Q: The target is a putative acyl carrier protein from bacteria: MNTPLSKDDTRRQVLRILGEIAPEADTTSLRPDVSFRDQLDLDSMDFLNFVVALHKEFHIEIPEADYPKYMTLNGCLTQLSAARS

The starting antibody Fv, numbered sequentially along each chain, is: VH: QVQLVQSGAEVKKPGASVKVSCKASGYTFTGQATHWVRQAPGQGLEWMGYIFDYFGETKYNEKFKGKATMTSDTSASTAYMELSSLRSDDTAVYYCARSTPSNPSSLYYWGQGTTVTVSS VL: DIVMTQSPSTLSASVGDRVTITCKASQSRPYGVAWYQQKPGKAPKLLISDTSTLQSGVPSRFSGSGSGTEFTLTISSLQPDDFATYFCQQYSSGRITFGQGTKLEIK

Backbone model:
Amino acid sequence: MNTPLSKDDTRRQVLRILGEIAPEADTTSLRPDVSFRDQLDLDSMDFLNFVVALHKEFHIEIPEADYPKYMTLNGCLTQLSAARS
Amino acid sequence: QVQLVQSGAEVKKPGASVKVSCKASGYTFTGQATHWVRQAPGQGLEWMGYIFDYFGETKYNEKFKGKATMTSDTSASTAYMELSSLRSDDTAVYYCARSTPSNPSSLYYWGQGTTVTVSS
Amino acid sequence: DIVMTQSPSTLSASVGDRVTITCKASQSRPYGVAWYQQKPGKAPKLLISDTSTLQSGVPSRFSGSGSGTEFTLTISSLQPDDFATYFCQQYSSGRITFGQGTKLEIK
Repeated sequence: MNTPLSKDDTRRQVLRILGEIAPEADTTSLRPDVSFRDQLDLDSMDFLNFVVALHKEFHIEIPEADYPKYMTLNGCLTQLSAARS
Repeated sequence: QVQLVQSGAEVKKPGASVKVSCKASGYTFTGQATHWVRQAPGQGLEWMGYIFDYFGETKYNEKFKGKATMTSDTSASTAYMELSSLRSDDTAVYYCARSTPSNPSSLYYWGQGTTVTVSS
Repeated sequence: DIVMTQSPSTLSASVGDRVTITCKASQSRPYGVAWYQQKPGKAPKLLISDTSTLQSGVPSRFSGSGSGTEFTLTISSLQPDDFATYFCQQYSSGRITFGQGTKLEIK
């Protein structure tokens, strides 16, 4: 990937991945500082598959110790911006 | 090198309970869920649920709510499944299974199975 | 819940035959399915994940394909060691569902 994604492009991809994991969820009303698990009723397996999808999409390693940083939309954007810069 | 070793076969009477263990070795126990799968004689595979230590989460197939209780002992790298109020139709082989970190949706590691026989 | 329907329930075939087992999901599965082999008295063995990803140590005569609601497991040249029951499996929303199984009998 030669061109960095914009913050808006990154947000769009994260929301797409969430929609695939939780297809009945309304991601248009997502509160960016509230945990996905609370808002979207995701279980632990859903979250683990979300992390795997982020790894594939953004080519980023996400160790278990960093999982809490990816539990909100703003957390994801912060981490994915730092890893990509 | 990863191994799941289950407790031995059990013969029980109706109304009793049984607790099956599944000891993991060869990798970090908390990093993946432990799933339980039932197979009645001559039948297919039936997913019962999972316990996921890192998140402190247990999820059950609705069919087994109230029948199965899944717990774990992280320090012993062991998952447990207890079946209560046993009936003859609980006779089955019970497997534990776990995924790999890169593919949490497929069950790569399987225990050898524990046969539970319920007879009067 | 997603229902996984396998066909056929029983398949008789000869050594060297090409066999195909089909698994149909009640809803589209964009992430695909897994396939397991189980021999009598043994635990299931994962053969294929994510529809087509062959697991390490699984012979190359096994392959998987499919998309949407229909998925297949193919054995290109049946060997005596392939006598077993085969299960497909899907994952959705933290739940796993298996197909009812296909018993492959070798003549």

A: All structures and binding changes here come from a computer model's predictions, not from measurements.

Q: What happens with heavy-chain T58→I and P101→K together?

A: Computed binding goes up, and this candidate becomes the incumbent. In CDR-H3, P101 only grazes target V52, whereas the long lysine hydrogen-bonds to the backbone of target I62. Position 58, in CDR-H2, has no stable contact before or after, and heavy-chain F52 loses its packing against target M45. The new bond is a plausible reason for the gain, but neither mutation is tested alone.

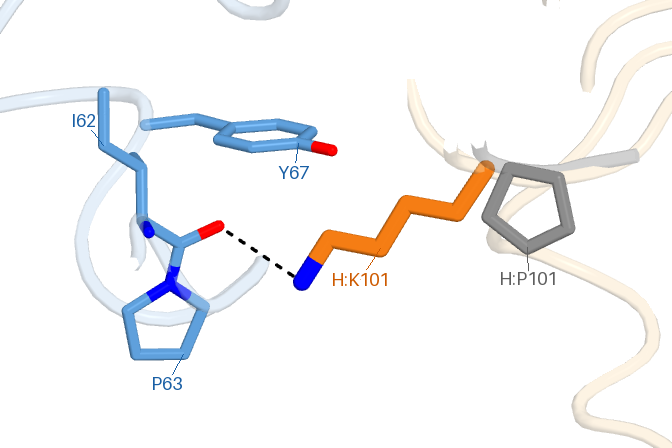
Heavy-chain P101→K near target I62, P63 and Y67, with the old side chain gray, the new one orange and target residues blue. The close-ups each come from a single predicted structure, whose polar contacts are dashed; only those that persist from model to model count as bonds in the text.

Q: What about heavy-chain F52→K with Y54→M, both in CDR-H2?

A: That candidate ranks far worse. In the incumbent, F52 rests against target S44 and L48, while Y54 lies against target Y67 and hydrogen-bonds to the backbone of target E64. The mutant cannot be placed reliably, so its contacts are unknown. Losing both rings while adding a charge beside a leucine may be too costly.

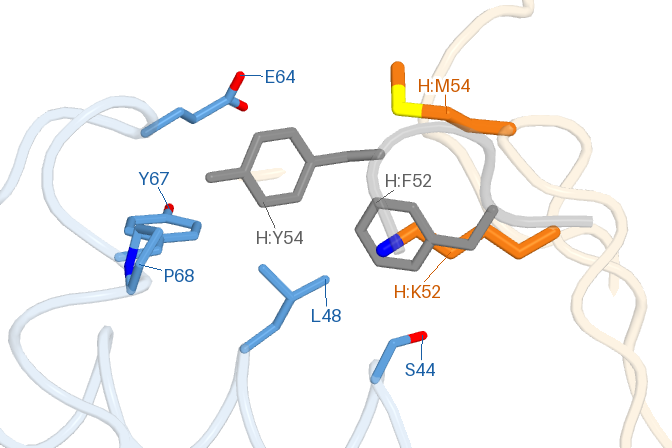
Heavy-chain F52→K and Y54→M, with target S44, L48, E64 and Y67.

Q: And heavy-chain F55→Y, in the same loop?

A: It is predicted to bind more weakly. F55 sits in a largely hydrophobic patch formed by target S44, F47, L48 and M71. The tyrosine version has no dependable modelled arrangement, so it is only an inference that the added hydroxyl suits this patch poorly.

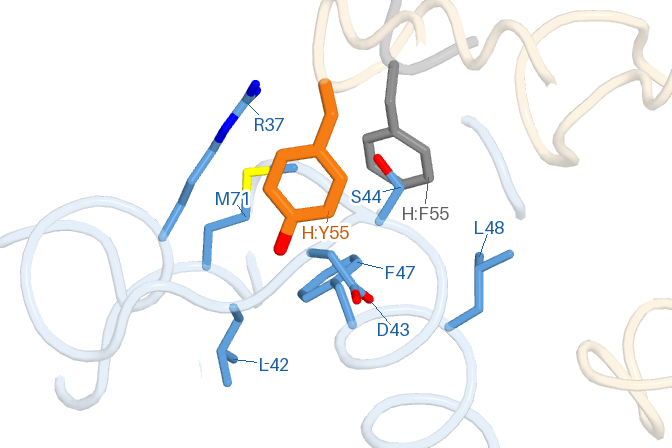
Heavy-chain F55→Y among target S44, F47, L48 and M71.

Q: How does light-chain Y31→E, in CDR-L1, fare?

A: Computed binding goes down. Tyrosine leans on target I21 and N49, but glutamate finds no lasting partner. Light-chain Y91 also loses hydrogen bonds to target D43 and the D46 backbone, although heavy-chain F52 and Y54 gain packing with target M45 and P68, respectively. A negative charge may be unwelcome near these target aspartates.

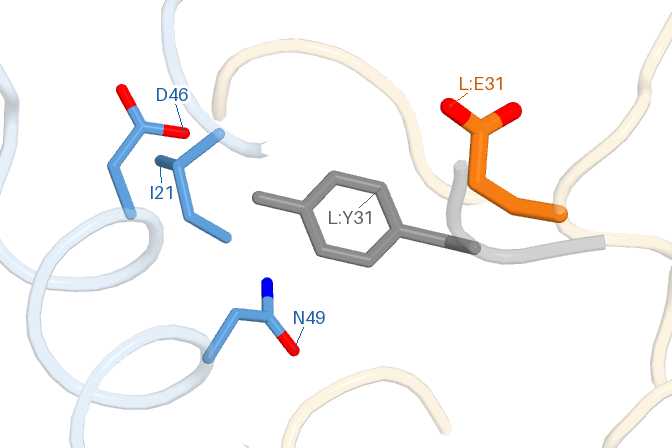
Light-chain Y31→E beside target I21, D46 and N49.

Q: What if the mutation is light-chain Y31→G instead?

A: The ranking is about the same, and the incumbent stays. Glycine also gives up the contacts with target I21 and N49, so the ring appears dispensable here. That suggests glutamate's penalty comes from what it introduces, probably its charge.

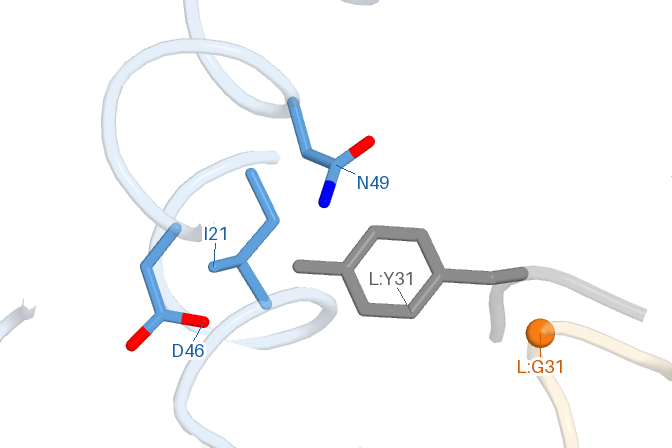
Light-chain Y31→G beside target I21, D46 and N49.

Q: What does light-chain P30→W do next door?

A: Computed binding hardly moves, so proline stays. It only brushes target E20, while tryptophan lies against target P23, and heavy-chain F52 regains target M45. Extra contact does not necessarily improve a design.

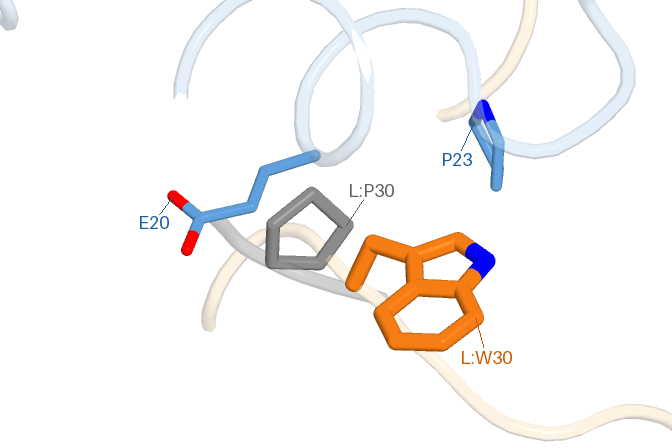
Light-chain P30→W with target E20 and P23.

Q: Back in CDR-H2, what about heavy-chain F52→N?

A: This is a better predicted binder and the new incumbent. The ring's packing against target S44 and L48 dwindles to a light touch with asparagine. Meanwhile, light-chain Y31 gains a hydrogen bond to the target I21 backbone, and light-chain Y91 loses one to the target D46 backbone. These contacts do not clearly explain the gain; perhaps asparagine lets the neighbouring residues settle more comfortably.

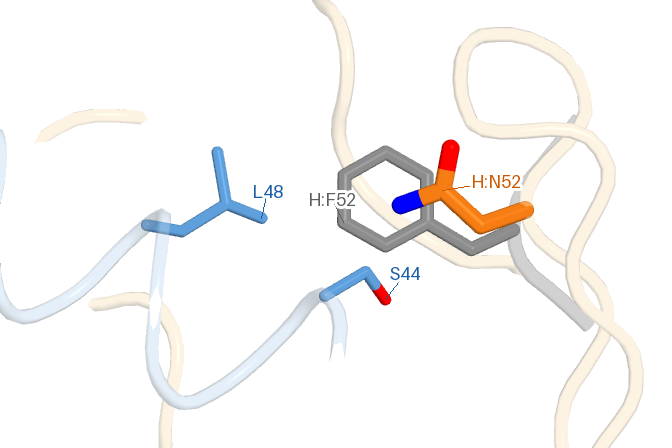
Heavy-chain F52→N next to target S44 and L48.

Q: From there, how does heavy-chain N52→L with E57→L compare?

A: It ranks far lower. N52 makes only glancing contact, but E57, also in CDR-H2, forms a salt bridge with target R37, nestles against target D43 and S44, and hydrogen-bonds to that serine's side chain and backbone. No trustworthy complex emerges for the mutant. Leucine's side chain cannot make those polar bonds, which may explain part of the drop, though either mutation could contribute.

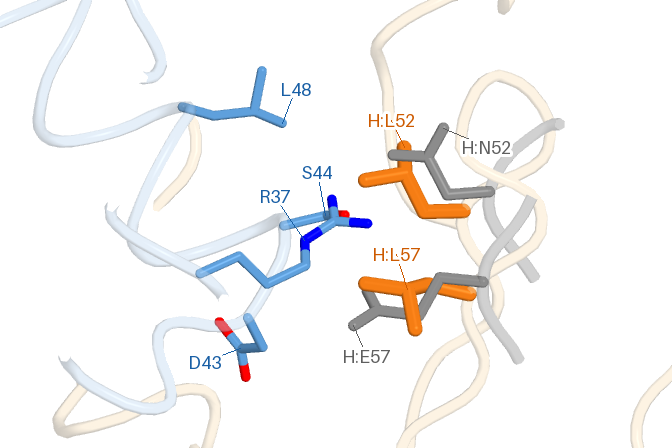
Heavy-chain N52→L and E57→L, with target R37, D43, S44 and L48.

Q: What comes of heavy-chain P104→A in CDR-H3?

A: The candidate is a poorer predicted binder. Proline covers target L48 and V52. Alanine keeps L48 and makes a backbone hydrogen bond to target N49, but no longer reaches V52. Light-chain Y91 also recovers its bond to the target D46 backbone. Proline's shape and rigidity seem to be worth more against this helix than the added bonds.

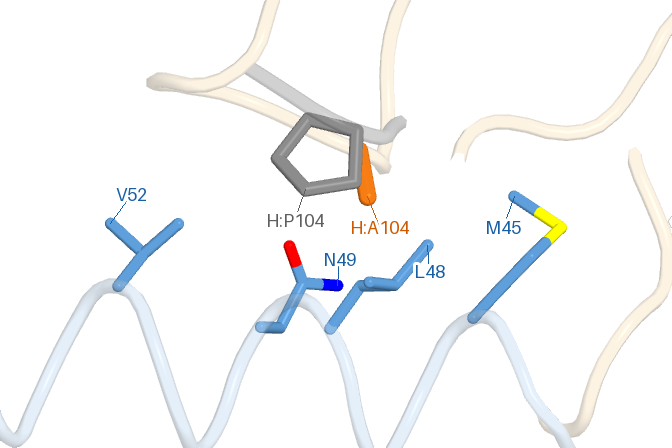
Heavy-chain P104→A facing target M45, L48, N49 and V52.

Q: And heavy-chain N52→S combined with F55→Y?

A: Computed binding goes down sharply. Serine skims target S44 without asparagine's touch on L48, and tyrosine keeps S44 but leaves target F47, L48 and M71. Heavy-chain G31 and Y54 lose their hydrogen bonds to target E64. New contacts, including heavy-chain F29 against target L48 and a salt bridge from light-chain D50 to target K56, suggest the antibody has shifted. This fits the earlier F55→Y result, although serine's share is unknown.

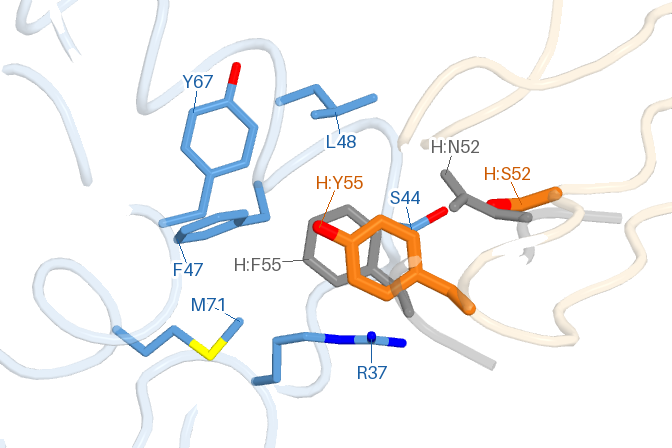
Heavy-chain N52→S and F55→Y, with target S44, F47, L48 and M71.

Q: How about heavy-chain E57→L with light-chain Y31→L?

A: The pair ranks worse. Heavy-chain L57 touches target R37 and S44, but without glutamate's salt bridge and hydrogen bonds. Light-chain L31 stays against target I21 while losing tyrosine's bonds to the target E20 and I21 backbones. Hydrogen bonds around target D43 and D46 also rearrange. Both leucines replace polar bonds with simple packing, a likely cost that cannot be divided between them.

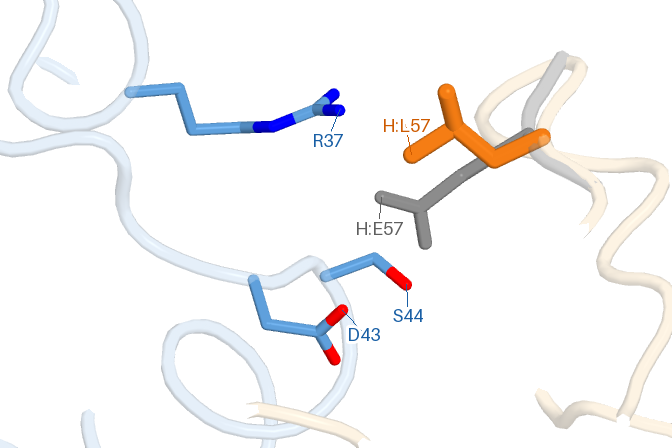
Heavy-chain E57→L beside target R37, D43 and S44.

Q: What is the effect of light-chain I96→L in CDR-L3?

A: Predicted binding is essentially unchanged, and the incumbent remains. Isoleucine has no persistent contact, while leucine reaches target M45. However, heavy-chain K59 loses its salt bridge to target D43, so the gain and loss may cancel.

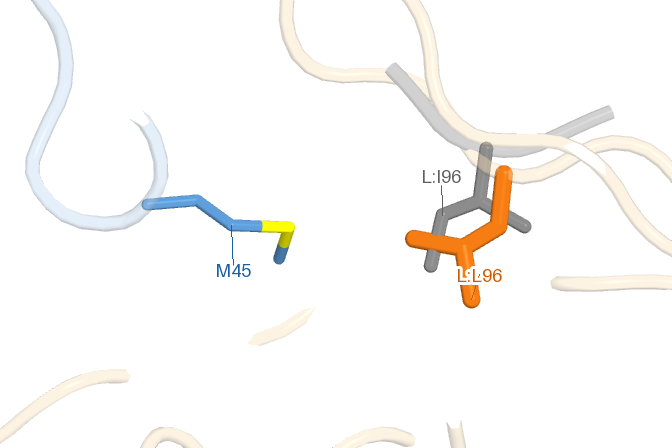
Light-chain I96→L with target M45.

Q: And heavy-chain T30→V in CDR-H1?

A: It ranks about level and is not carried forward. Both residues make only fleeting contact with target E64. They are similar in shape, so threonine's hydroxyl seems to contribute little in this setting.

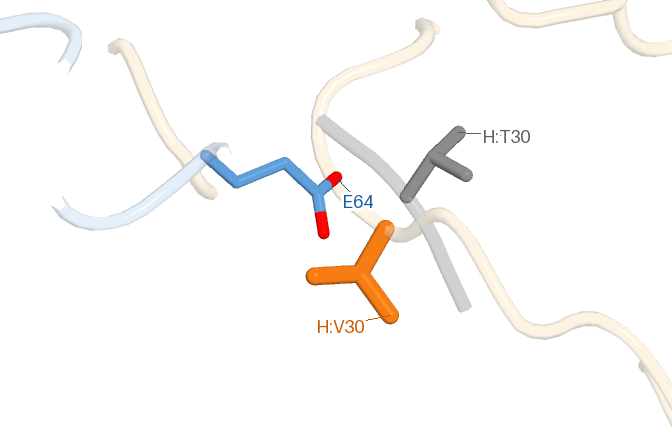
Heavy-chain T30→V near target E64.

Q: What happens with heavy-chain F55→W?

A: The candidate is predicted to bind more weakly. Tryptophan keeps target S44, F47 and M71 and adds packing and a backbone hydrogen bond with target R37, but loses target L48. Heavy-chain N52 gains a bond to target S44, while heavy-chain Y54 stops packing against target E64. The larger ring probably fits this patch less well than phenylalanine.

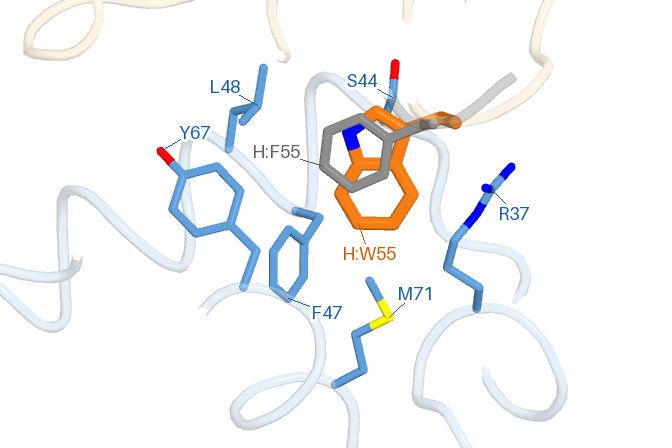
Heavy-chain F55→W among target R37, S44, F47, L48 and M71.

Q: How does light-chain R95→P, in CDR-L3, turn out?

A: It is predicted to bind more tightly and becomes the incumbent. Neither residue holds on to the target, but the surrounding hydrogen bonds change. Light-chain Y31 and S93 both gain bonds to target D46, while Y31 loses its bond to the target I21 backbone and light-chain G94 its bond to target D43. Proline may act indirectly, holding the loop in a shape that suits D46.

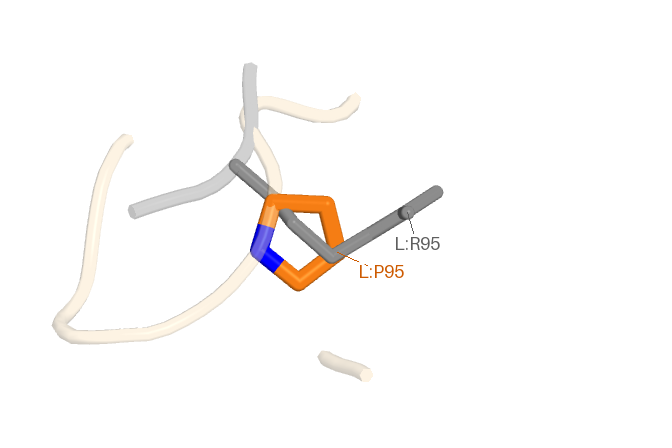
Light-chain R95→P, with no target residue near enough to be drawn.

Q: What about heavy-chain F55→G together with light-chain Y91→R?

A: That is a far poorer predicted binder. In the incumbent, heavy-chain F55 occupies the hydrophobic patch, and light-chain Y91, in CDR-L3, rests on target M45 and hydrogen-bonds to target D43 and D46. The mutant's placement is too uncertain to read contacts from. Glycine presumably leaves the patch uncovered, but arginine's effect cannot be separated out.

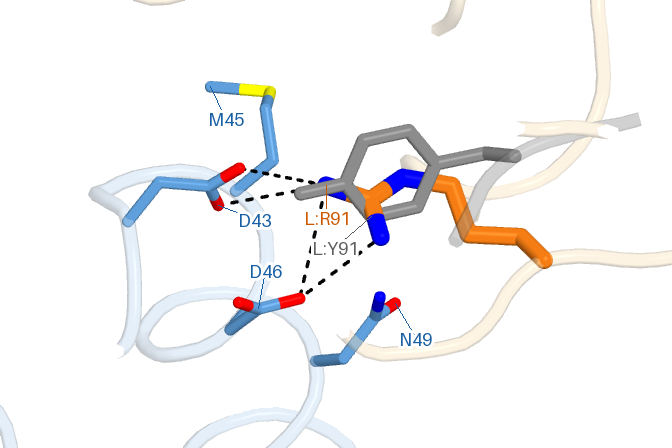
Light-chain Y91→R with target D43, M45, D46 and N49.

Q: And heavy-chain P104→H?

A: Computed binding goes down steeply. Histidine still meets target L48 and N49 and adds a backbone hydrogen bond to N49, but, like alanine, it loses target V52. The bonds from heavy-chain K101 to target I62 and light-chain Y31 to target D46 also disappear. With both a smaller and a larger replacement ranking lower, proline's particular geometry appears to matter.

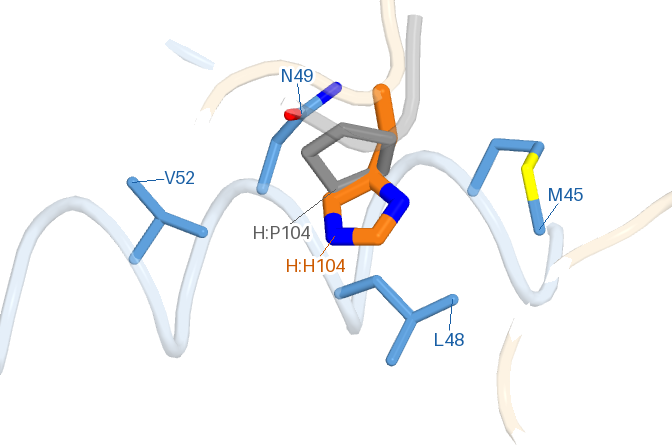
Heavy-chain P104→H facing target M45, L48, N49 and V52.

Q: What do light-chain P30→K and Y91→H do together?

A: They leave the ranking much as it is, and neither is kept. Lysine preserves proline's contact with target I21, adding a hydrogen bond to its backbone and a salt bridge to target D46. Histidine stays on target M45 but lacks tyrosine's bonds to target D43 and D46, and light-chain S93 loses its bond to D46 too. The changes may offset each other.

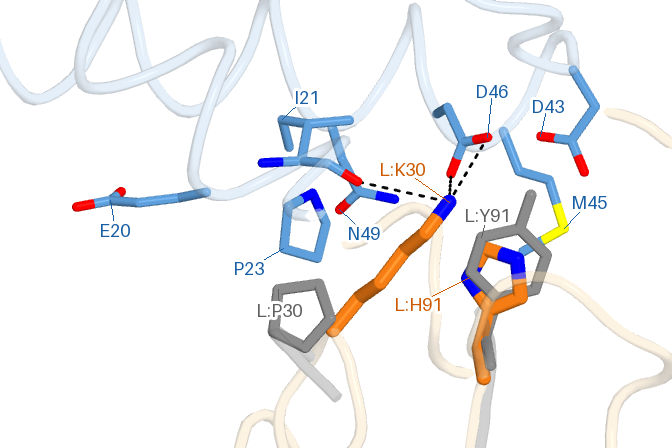
Light-chain P30→K and Y91→H, with target I21, D43, M45 and D46.

Q: Which candidate ranks highest overall?

A: The one carrying heavy-chain F52→N, T58→I and P101→K with light-chain R95→P. It ranks far better than the start, and its interface is predicted with moderate confidence. Its sequence is: VH: QVQLVQSGAEVKKPGASVKVSCKASGYTFTGQATHWVRQAPGQGLEWMGYINDYFGEIKYNEKFKGKATMTSDTSASTAYMELSSLRSDDTAVYYCARSTKSNPSSLYYWGQGTTVTVSS VL: DIVMTQSPSTLSASVGDRVTITCKASQSRPYGVAWYQQKPGKAPKLLISDTSTLQSGVPSRFSGSGSGTEFTLTISSLQPDDFATYFCQQYSSGPITFGQGTKLEIK

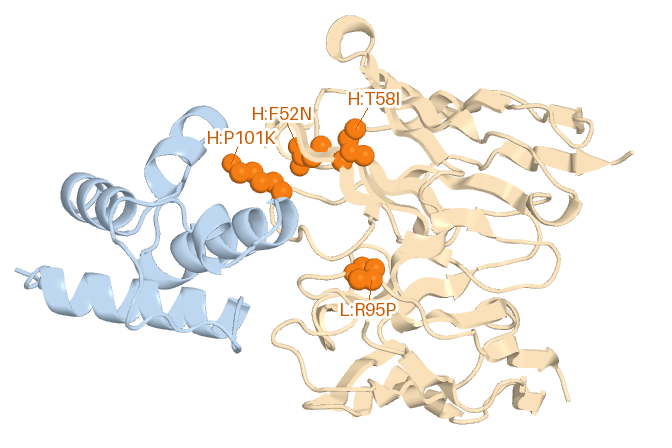
The whole final complex, with the target pale blue, the binder pale orange and side chains that differ from the start as orange spheres.

Q: So what does this target want from a binder?

A: The predictions favor closely fitted hydrophobic contacts surrounded by polar bonds. The clearest preferences are phenylalanine at heavy-chain 55, against target F47, L48 and M71, and proline at heavy-chain 104, against target L48 and V52. Heavy-chain H35 and Y50 and light-chain Y91 put rings around target M45, while heavy-chain Y54 covers target E64 and Y67.

Around that core, the favored design pairs heavy-chain E57 with target R37 and S44, heavy-chain K59 with target D43, and heavy-chain K101 with the target I62 backbone, though their separate contributions are untested. Hydroxyl-bearing light-chain Y31, Y91 and S93 meet target D46, in a region that tolerates some alternatives. Residues with little or no contact matter too: asparagine is favored over phenylalanine at heavy-chain 52, and proline over arginine at light-chain 95.

The predictions argue against enlarging heavy-chain F55, replacing heavy-chain P104 or putting an acid at light-chain 31. Paired mutations also caution against giving up heavy-chain Y54 or E57.